Substitutions in a minibinder against the UPF0303 protein FDN13_05185

The binder covers a mixed surface of loops and helices on FDN13_05185, a UPF0303 protein from Clostridiaceae, with exposed aromatic and aliphatic side chains, open backbone groups and charges of both signs. All structures and outcomes here are computed predictions, and none has been checked by experiment.

The target, possibly one domain of the protein, has the sequence: MEKLEIKLNEIEKQEKELQFDYFSSDSALKIGLIIIEKAKILSKPIAIDITKNSNKLFYYSFDGASPDNYEWIKRKNNVVNRFFRSSLYIGTKLKLINKTIEEKYLISSKEYAPFGGAFPIIIKNTGVVGTITVSGLSQEEDHNLVVESIKEYLKLLQNNKE

The 82-residue starting binder has the sequence: NKELEEIIKKQAELVKAIEKGEADAEELEDEYEELEERLEKYEKELLKSGVVSEEERKLFFKAHRAIQNLEYYIFEYIQGNV

Modelled complex:
């Protein structure tokens, strides 16, 4: 089986498992702080954006983050908001079929970056309501930082229900 | 840090190849993936140590920026934006 097909299956599992009962401004703050703590160990130069229903709930940019990260966040978020899948999922799917987003979907790659780092905020029994996004590392590192931070947040919620 | 300096040097060579229009997209992606793996391996070793000097942090930060810039350039090159 192709390496890319395995990766797609893994991302699809992440999207099915990493869903929320609810998502508030407090949820965004806690997740944003978890991302910051994970990034601080080696002074990773990232920008973080958490947006729900077009309302920006959390934004943070480390010293040394590029101004271009803000524009990359917008392009990655556009993919999630259009396709209701993580930006890494769409990018991996396009790579598997050897097409650009312009060739497959007839939309501008200048506005839509199918490039890892944006993950959908998925509310159980409702659907995608926003994005949790990191920019500034490799696309896989950006994606994984978001995913691992959501996992930690959800685990903390589970522990508090005891 | 010799590894970090080598990563930065190789990244700069690949960026120059892109700017000259001399690069094959598949080869660029392969070269990028190798550099990213080397940086990831280096990061894991640093986390095991638990202590990182300020000089090493600065060099690691520079290498991270270099690798991120390379990935962005390759993406835009493949899209025909550069």

The binder's second helix passes target Leu42, Lys44 and Glu141, while its third runs from target Pro45 across Leu137 to Phe115 and Trp72. Each design is made from the current lead, initially this starting binder, and compared with it. Substitutions always refer to the binder.

Glu36→Met + Leu46→His + Glu71→Arg sharply reduces predicted binding and is dropped. In the lead, binder Glu71 hydrogen-bonds to target Gln139, Leu46 touches target Leu42, and Glu36 sits near the like-charged target Glu141. The variant has no reliable placement. Reversing the charge at 71 could be costly, but the substitutions cannot be judged separately.

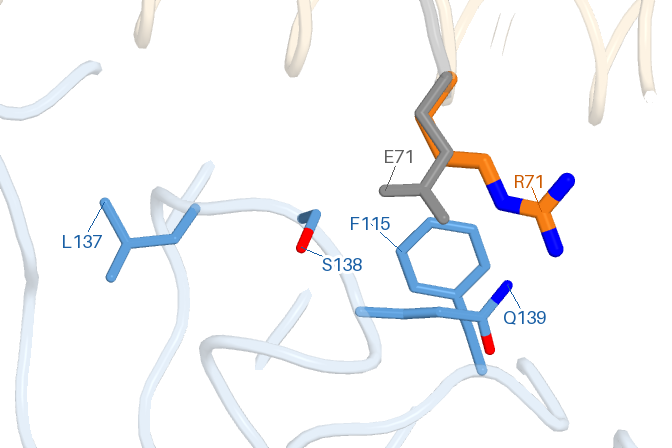
Glu71→Arg laid onto the earlier pose near target Phe115, Leu137, Ser138 and Gln139, with the old side chain gray, the new one orange and target residues blue. These views use one predicted model apiece and draw its polar contacts as dashes; the text counts only contacts that most of the models share.

Glu71→Asp improves predicted binding and becomes the current lead. One methylene shorter, the acid still hydrogen-bonds to target Gln139 and rests against target Phe115 and Ser138. Binder Arg65 and Tyr72 gain hydrogen bonds to the backbone of target Gly136, though binder Glu43 loses its salt bridge to target Lys44. The shorter reach may let the third helix settle more comfortably.

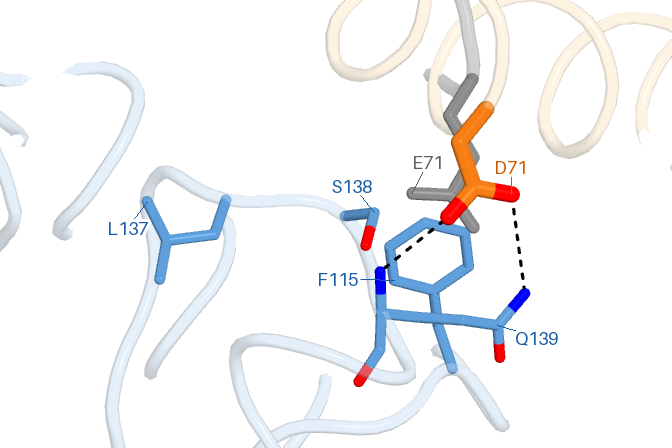
Glu71→Asp beside target Phe115, Leu137, Ser138 and Gln139.

With Glu36→Asp + Glu43→Ser, the modelled interaction gets much weaker, and the lead stays. Binder Glu36 only grazes target Ser138 in the lead and Glu43 has no stable partner, yet the variant cannot be placed with confidence. Those contacts do not explain so large a loss.

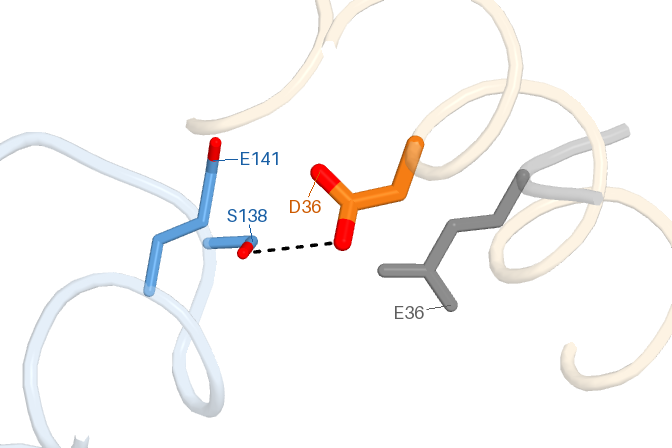
Glu36→Asp near target Ser138 and Glu141.

Gln79→Asn brings a predicted loss and is not kept. The shorter amide still lies against target Thr100 and Ser109. Farther away, binder Glu43 regains target Lys44, but binder His64 and Gln68 lose hydrogen bonds to target Glu141, and Arg65 loses its bond to target Gly136. The cost seems to come from a wider shift in this particular interface.

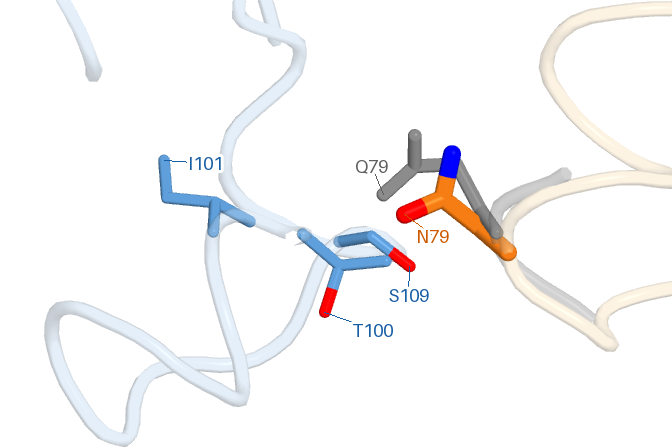
Gln79→Asn beside target Thr100, Ile101 and Ser109.

Asp71→His + Phe75→Ala + Glu76→Asp causes a large predicted loss and is discarded. In the lead, binder Phe75 nestles among target Trp72, Ala113, Pro114 and Phe115, flanked by Asp71 bonding to target Gln139 and Glu76 pairing with target Arg75. No dependable pose remains. Stripping away the ring is a plausible cause, although both polar neighbours change too.

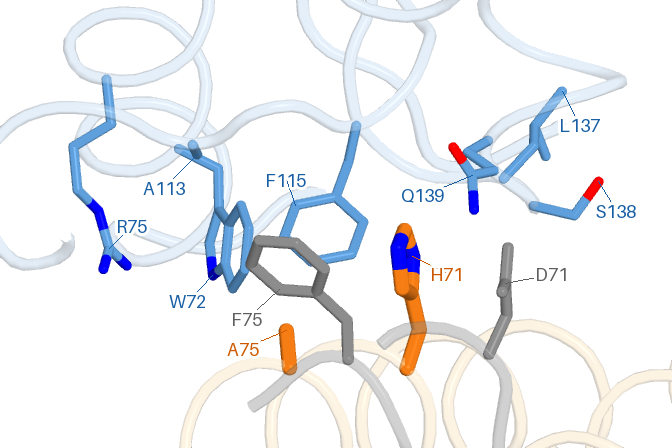
Phe75→Ala and Asp71→His among target Trp72, Arg75, Ala113, Phe115, Leu137, Ser138 and Gln139.

For Phe75→Val + Gln79→Tyr, predicted binding is greatly reduced, so the lead is retained. Again the binder finds no settled position. Valine is hydrophobic but probably too short to span the patch around target Trp72 and Phe115, while tyrosine adds bulk where glutamine met target Thr100 and Ser109. Either could contribute.

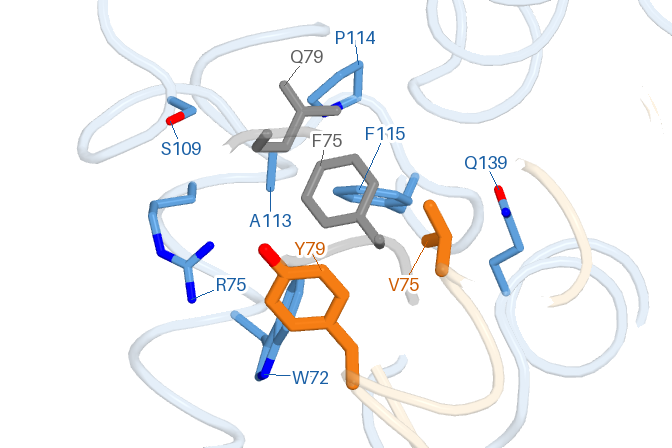
Phe75→Val and Gln79→Tyr among target Trp72, Arg75, Ser109, Ala113, Pro114, Phe115 and Gln139.

Tyr32→Phe + Arg65→Lys makes the modelled interaction stronger, and both are carried forward. Without the hydroxyl, the ring at 32 goes from brushing target Ser138 to resting on it, and binder Glu36 gains a hydrogen bond to that serine. Lys65 keeps arginine's contact with target Pro45 but bonds to the backbone of target Gly64 instead of Gly136. Hydrogen bonds to target Glu141 are lost, and the net gain belongs to the pair.

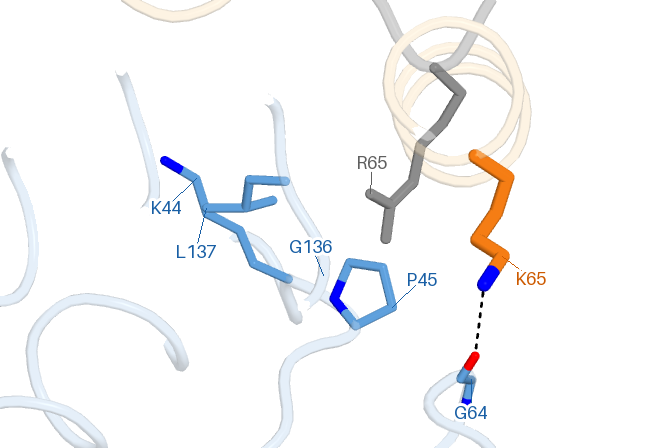
Arg65→Lys near target Lys44, Pro45, Gly64, Gly136 and Leu137.

Val52→Phe produces a steep predicted loss and is set aside. Binder Val52 sits in a loop and makes only glancing contact with target Leu42. With phenylalanine there is no trustworthy pose. The ring may crowd the interface edge or disturb the binder's own turn, but the contacts do not settle this.

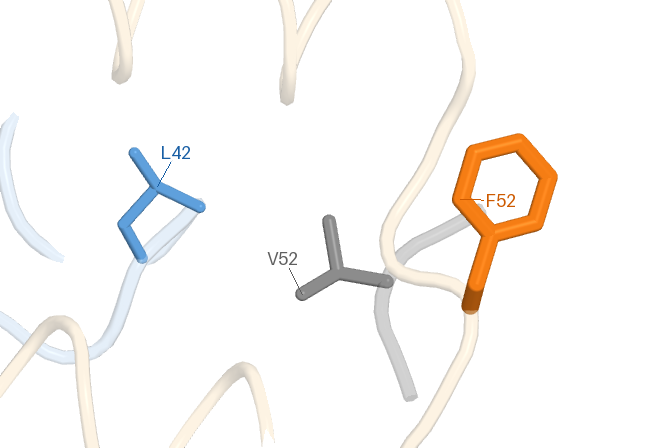
Val52→Phe laid onto the earlier pose near target Leu42.

Glu29→Asp + Val52→Ile + Ile78→Leu leaves the modelled interaction much weaker, and none is kept. Binder Glu29 forms a salt bridge with target Lys95, which aspartate does not maintain, perhaps for lack of reach. Positions 52 and 78 lose their faint contacts with target Leu42 and Thr100, and binder Gln68 loses its hydrogen bond to target Asn69. Even conservative substitutions can be costly together.

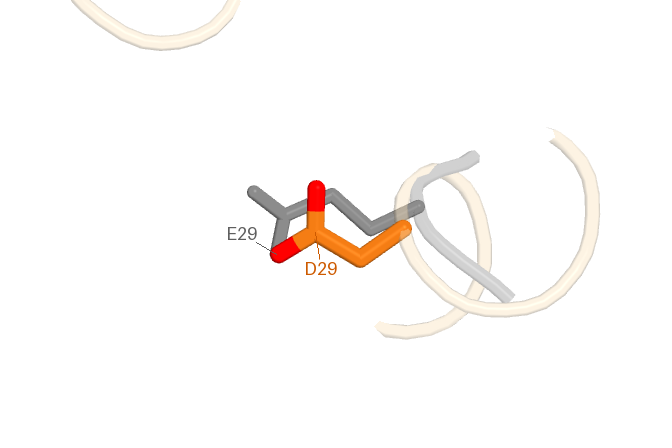
Glu29→Asp with the old binder laid onto the new pose and no target residue close enough to draw.

Glu43→Lys strongly reduces predicted binding and is rejected. In the current lead, binder Glu43 lies against target Leu42 and forms a salt bridge with target Lys44, despite the nearby target Glu141. Lysine might seem a good match for that acid, but no confident placement results. Facing Lys44 with another positive charge probably outweighs any attraction.

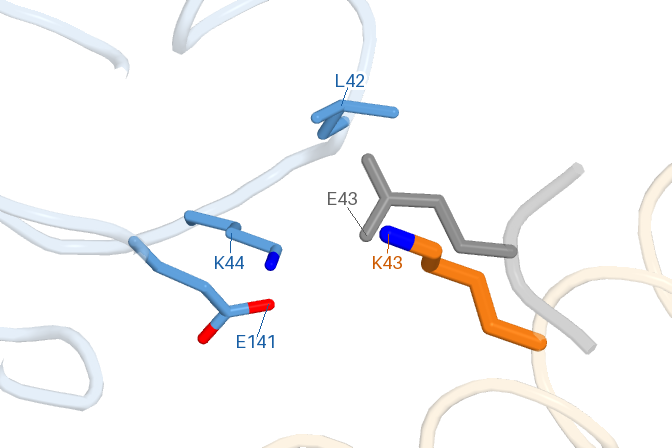
Glu43→Lys near target Leu42, Lys44 and Glu141.

Glu43→Gln also gives a large predicted loss, leaving the lead in place. Glutamine has nearly the same shape and keeps the contact with target Leu42, but the salt bridge disappears along with the repulsion from target Glu141. Binder Tyr72 also loses a hydrogen bond to target Asn69. The negative charge itself appears to matter, which would fit the earlier serine design, although that lead showed no steady bridge.

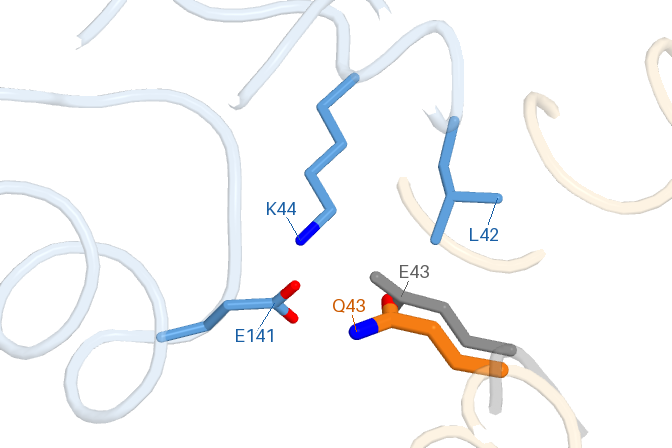
Glu43→Gln near target Leu42, Lys44 and Glu141.

Tyr72→His yields a predicted gain and becomes the current lead. Tyrosine lies against target Trp72 and Phe115 and hydrogen-bonds to target Asn69 and Ser135. Histidine keeps both aromatic contacts and trades those bonds for one to the tryptophan. A compact ring that can both pack and hydrogen-bond seems to suit this spot.

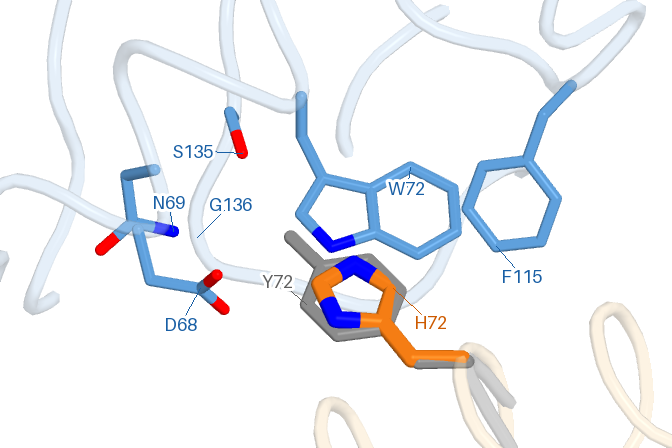
Tyr72→His among target Asp68, Asn69, Trp72, Phe115, Ser135 and Gly136.

With Phe60→Leu + His64→Tyr + Gln79→Asn, predicted binding is improved, and all three pass into the lead. Leu60 preserves the contact with target Leu42. The larger Tyr64 covers target Pro45 and Leu137, as histidine did, and extends to target Lys44. Asn79 keeps target Ser109 but leaves Thr100, and binder Phe75 now touches that serine too. Asn79 was unfavorable alone in an earlier lead, so it may be helped by its new context or simply carried by the others.

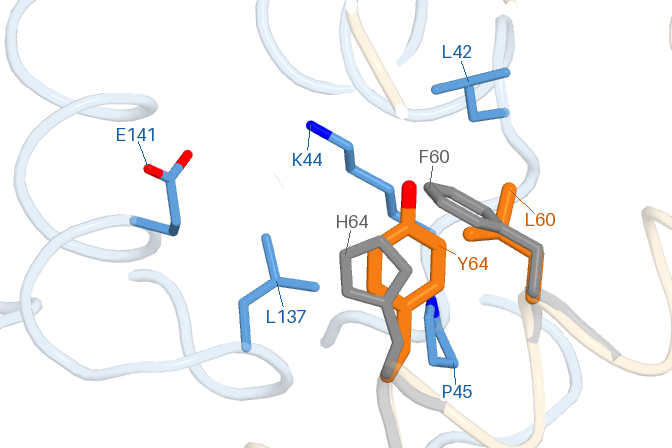
His64→Tyr and Phe60→Leu near target Leu42, Lys44, Pro45, Leu137 and Glu141.

Glu40→Lys + Phe61→Ser leaves predicted binding essentially unchanged and is not adopted. Lys40 turns a repulsion from target Glu141 into a salt bridge. Ser61, however, gives up the ring's packing against target Pro45 and Gly64, only skimming the proline. The effects may cancel, or both may be small.

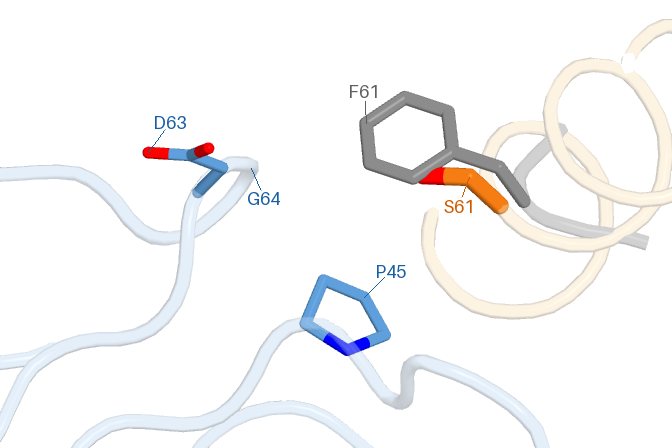
Phe61→Ser near target Pro45, Asp63 and Gly64.

His72→Val makes the modelled interaction far weaker, so histidine stays. Valine can neither hydrogen-bond to target Trp72 nor present a flat face to it and target Phe115, and the binder loses any reliable pose. Since tyrosine and histidine both support the complex, a polar ring is probably what this position needs.

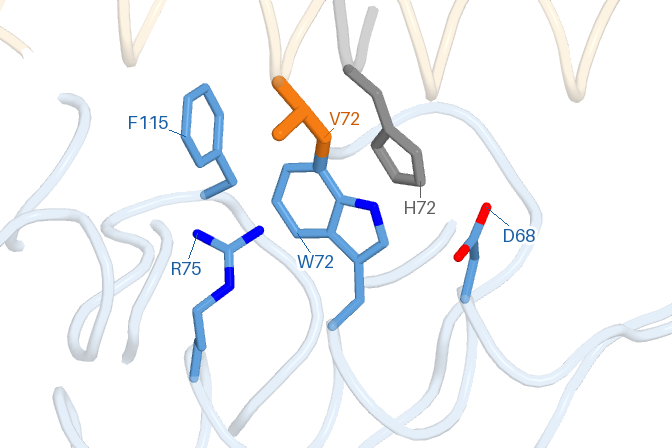
His72→Val near target Asp68, Trp72, Arg75 and Phe115.

Glu36→Asp + Gln68→Ser has no clear effect on predicted binding, and the lead stands. Asp36 keeps the hydrogen bond to target Ser138 but sits near the like-charged target Glu141. Ser68 loses glutamine's bond to target Asn69 while bonding to the backbones of target Gly136 and Leu137. Shorter polar groups apparently suffice here, which casts more suspicion on Ser43 in the earlier design containing Asp36.

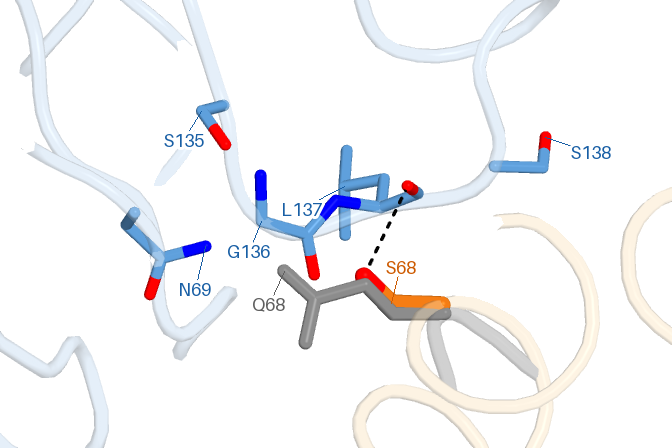
Gln68→Ser beside target Asn69, Ser135, Gly136, Leu137 and Ser138.

Under Asn69→Arg, the modelled interaction holds about steady, and the substitution is not kept. Neither side chain makes lasting contact with the target. Although binder position 69 lies on the main contact helix, the added length and charge seem to find no partner.

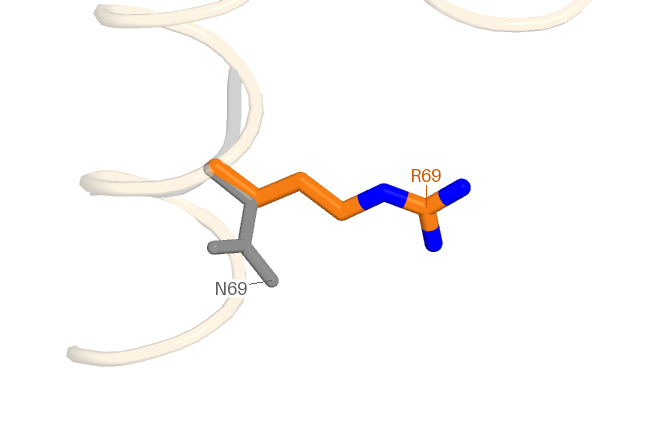
Asn69→Arg, with no target residue close enough to draw.

Glu40→Lys + Gln68→Ser brings neither a clear predicted gain nor a loss, so the lead is kept. Lys40 again forms a salt bridge with target Glu141. Ser68 bonds to the backbone of target Leu137 but gives up glutamine's contacts with target Asn69 and Gly136. With either companion substitution, the new salt bridge yields no net advantage.

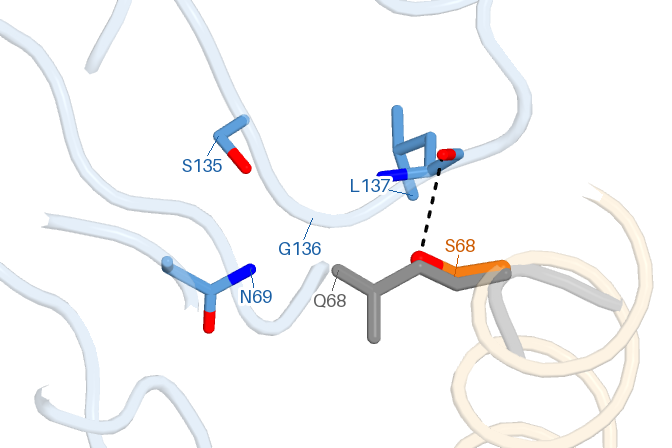
Gln68→Ser beside target Asn69, Ser135, Gly136 and Leu137.

The best design overall carries Tyr32→Phe + Phe60→Leu + His64→Tyr + Arg65→Lys + Glu71→Asp + Tyr72→His + Gln79→Asn. Its predicted binding is greatly improved over the start, and its interface is modelled with confidence.

Its sequence is: NKELEEIIKKQAELVKAIEKGEADAEELEDEFEELEERLEKYEKELLKSGVVSEEERKLLFKAYKAIQNLDHYIFEYINGNV

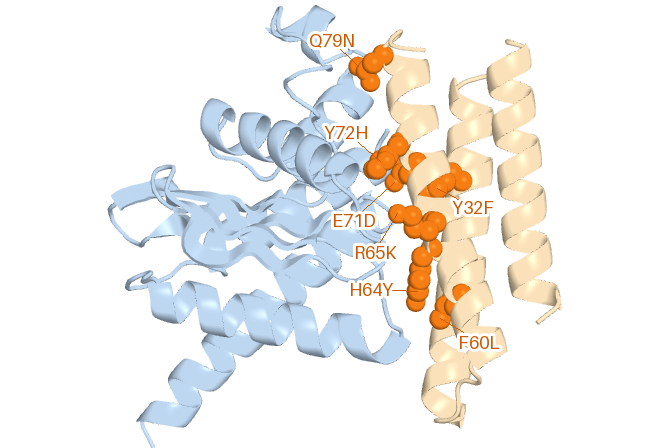
The whole final complex, with the target pale blue, the binder pale orange and side chains that differ from the start as orange spheres.

The predictions favor a binder whose third helix presents rings to target Trp72 and Phe115: a polar one at 72, with histidine preferred, and phenylalanine at 75, though that position was only changed in combination. Beside them they favor a short acid at 71 that hydrogen-bonds to target Gln139. Binder Leu60, Tyr64 and Lys65 suit the surface around target Leu42, Pro45 and Leu137, and Phe32 suits target Ser138, all on the evidence of grouped substitutions.

On the second helix, the predictions favor glutamate at 43 facing target Lys44 and, less certainly, at 29 facing target Lys95. Binder positions 36, 40, 61, 68 and 69 appear more tolerant. The changes to avoid are neutralizing or reversing the charge at 43, putting small aliphatic residues at 72 and probably 75, and adding bulk at 52. Designs with arginine or histidine at 71 also fare poorly in the models, and a salt bridge to target Glu141 shows no net predicted benefit.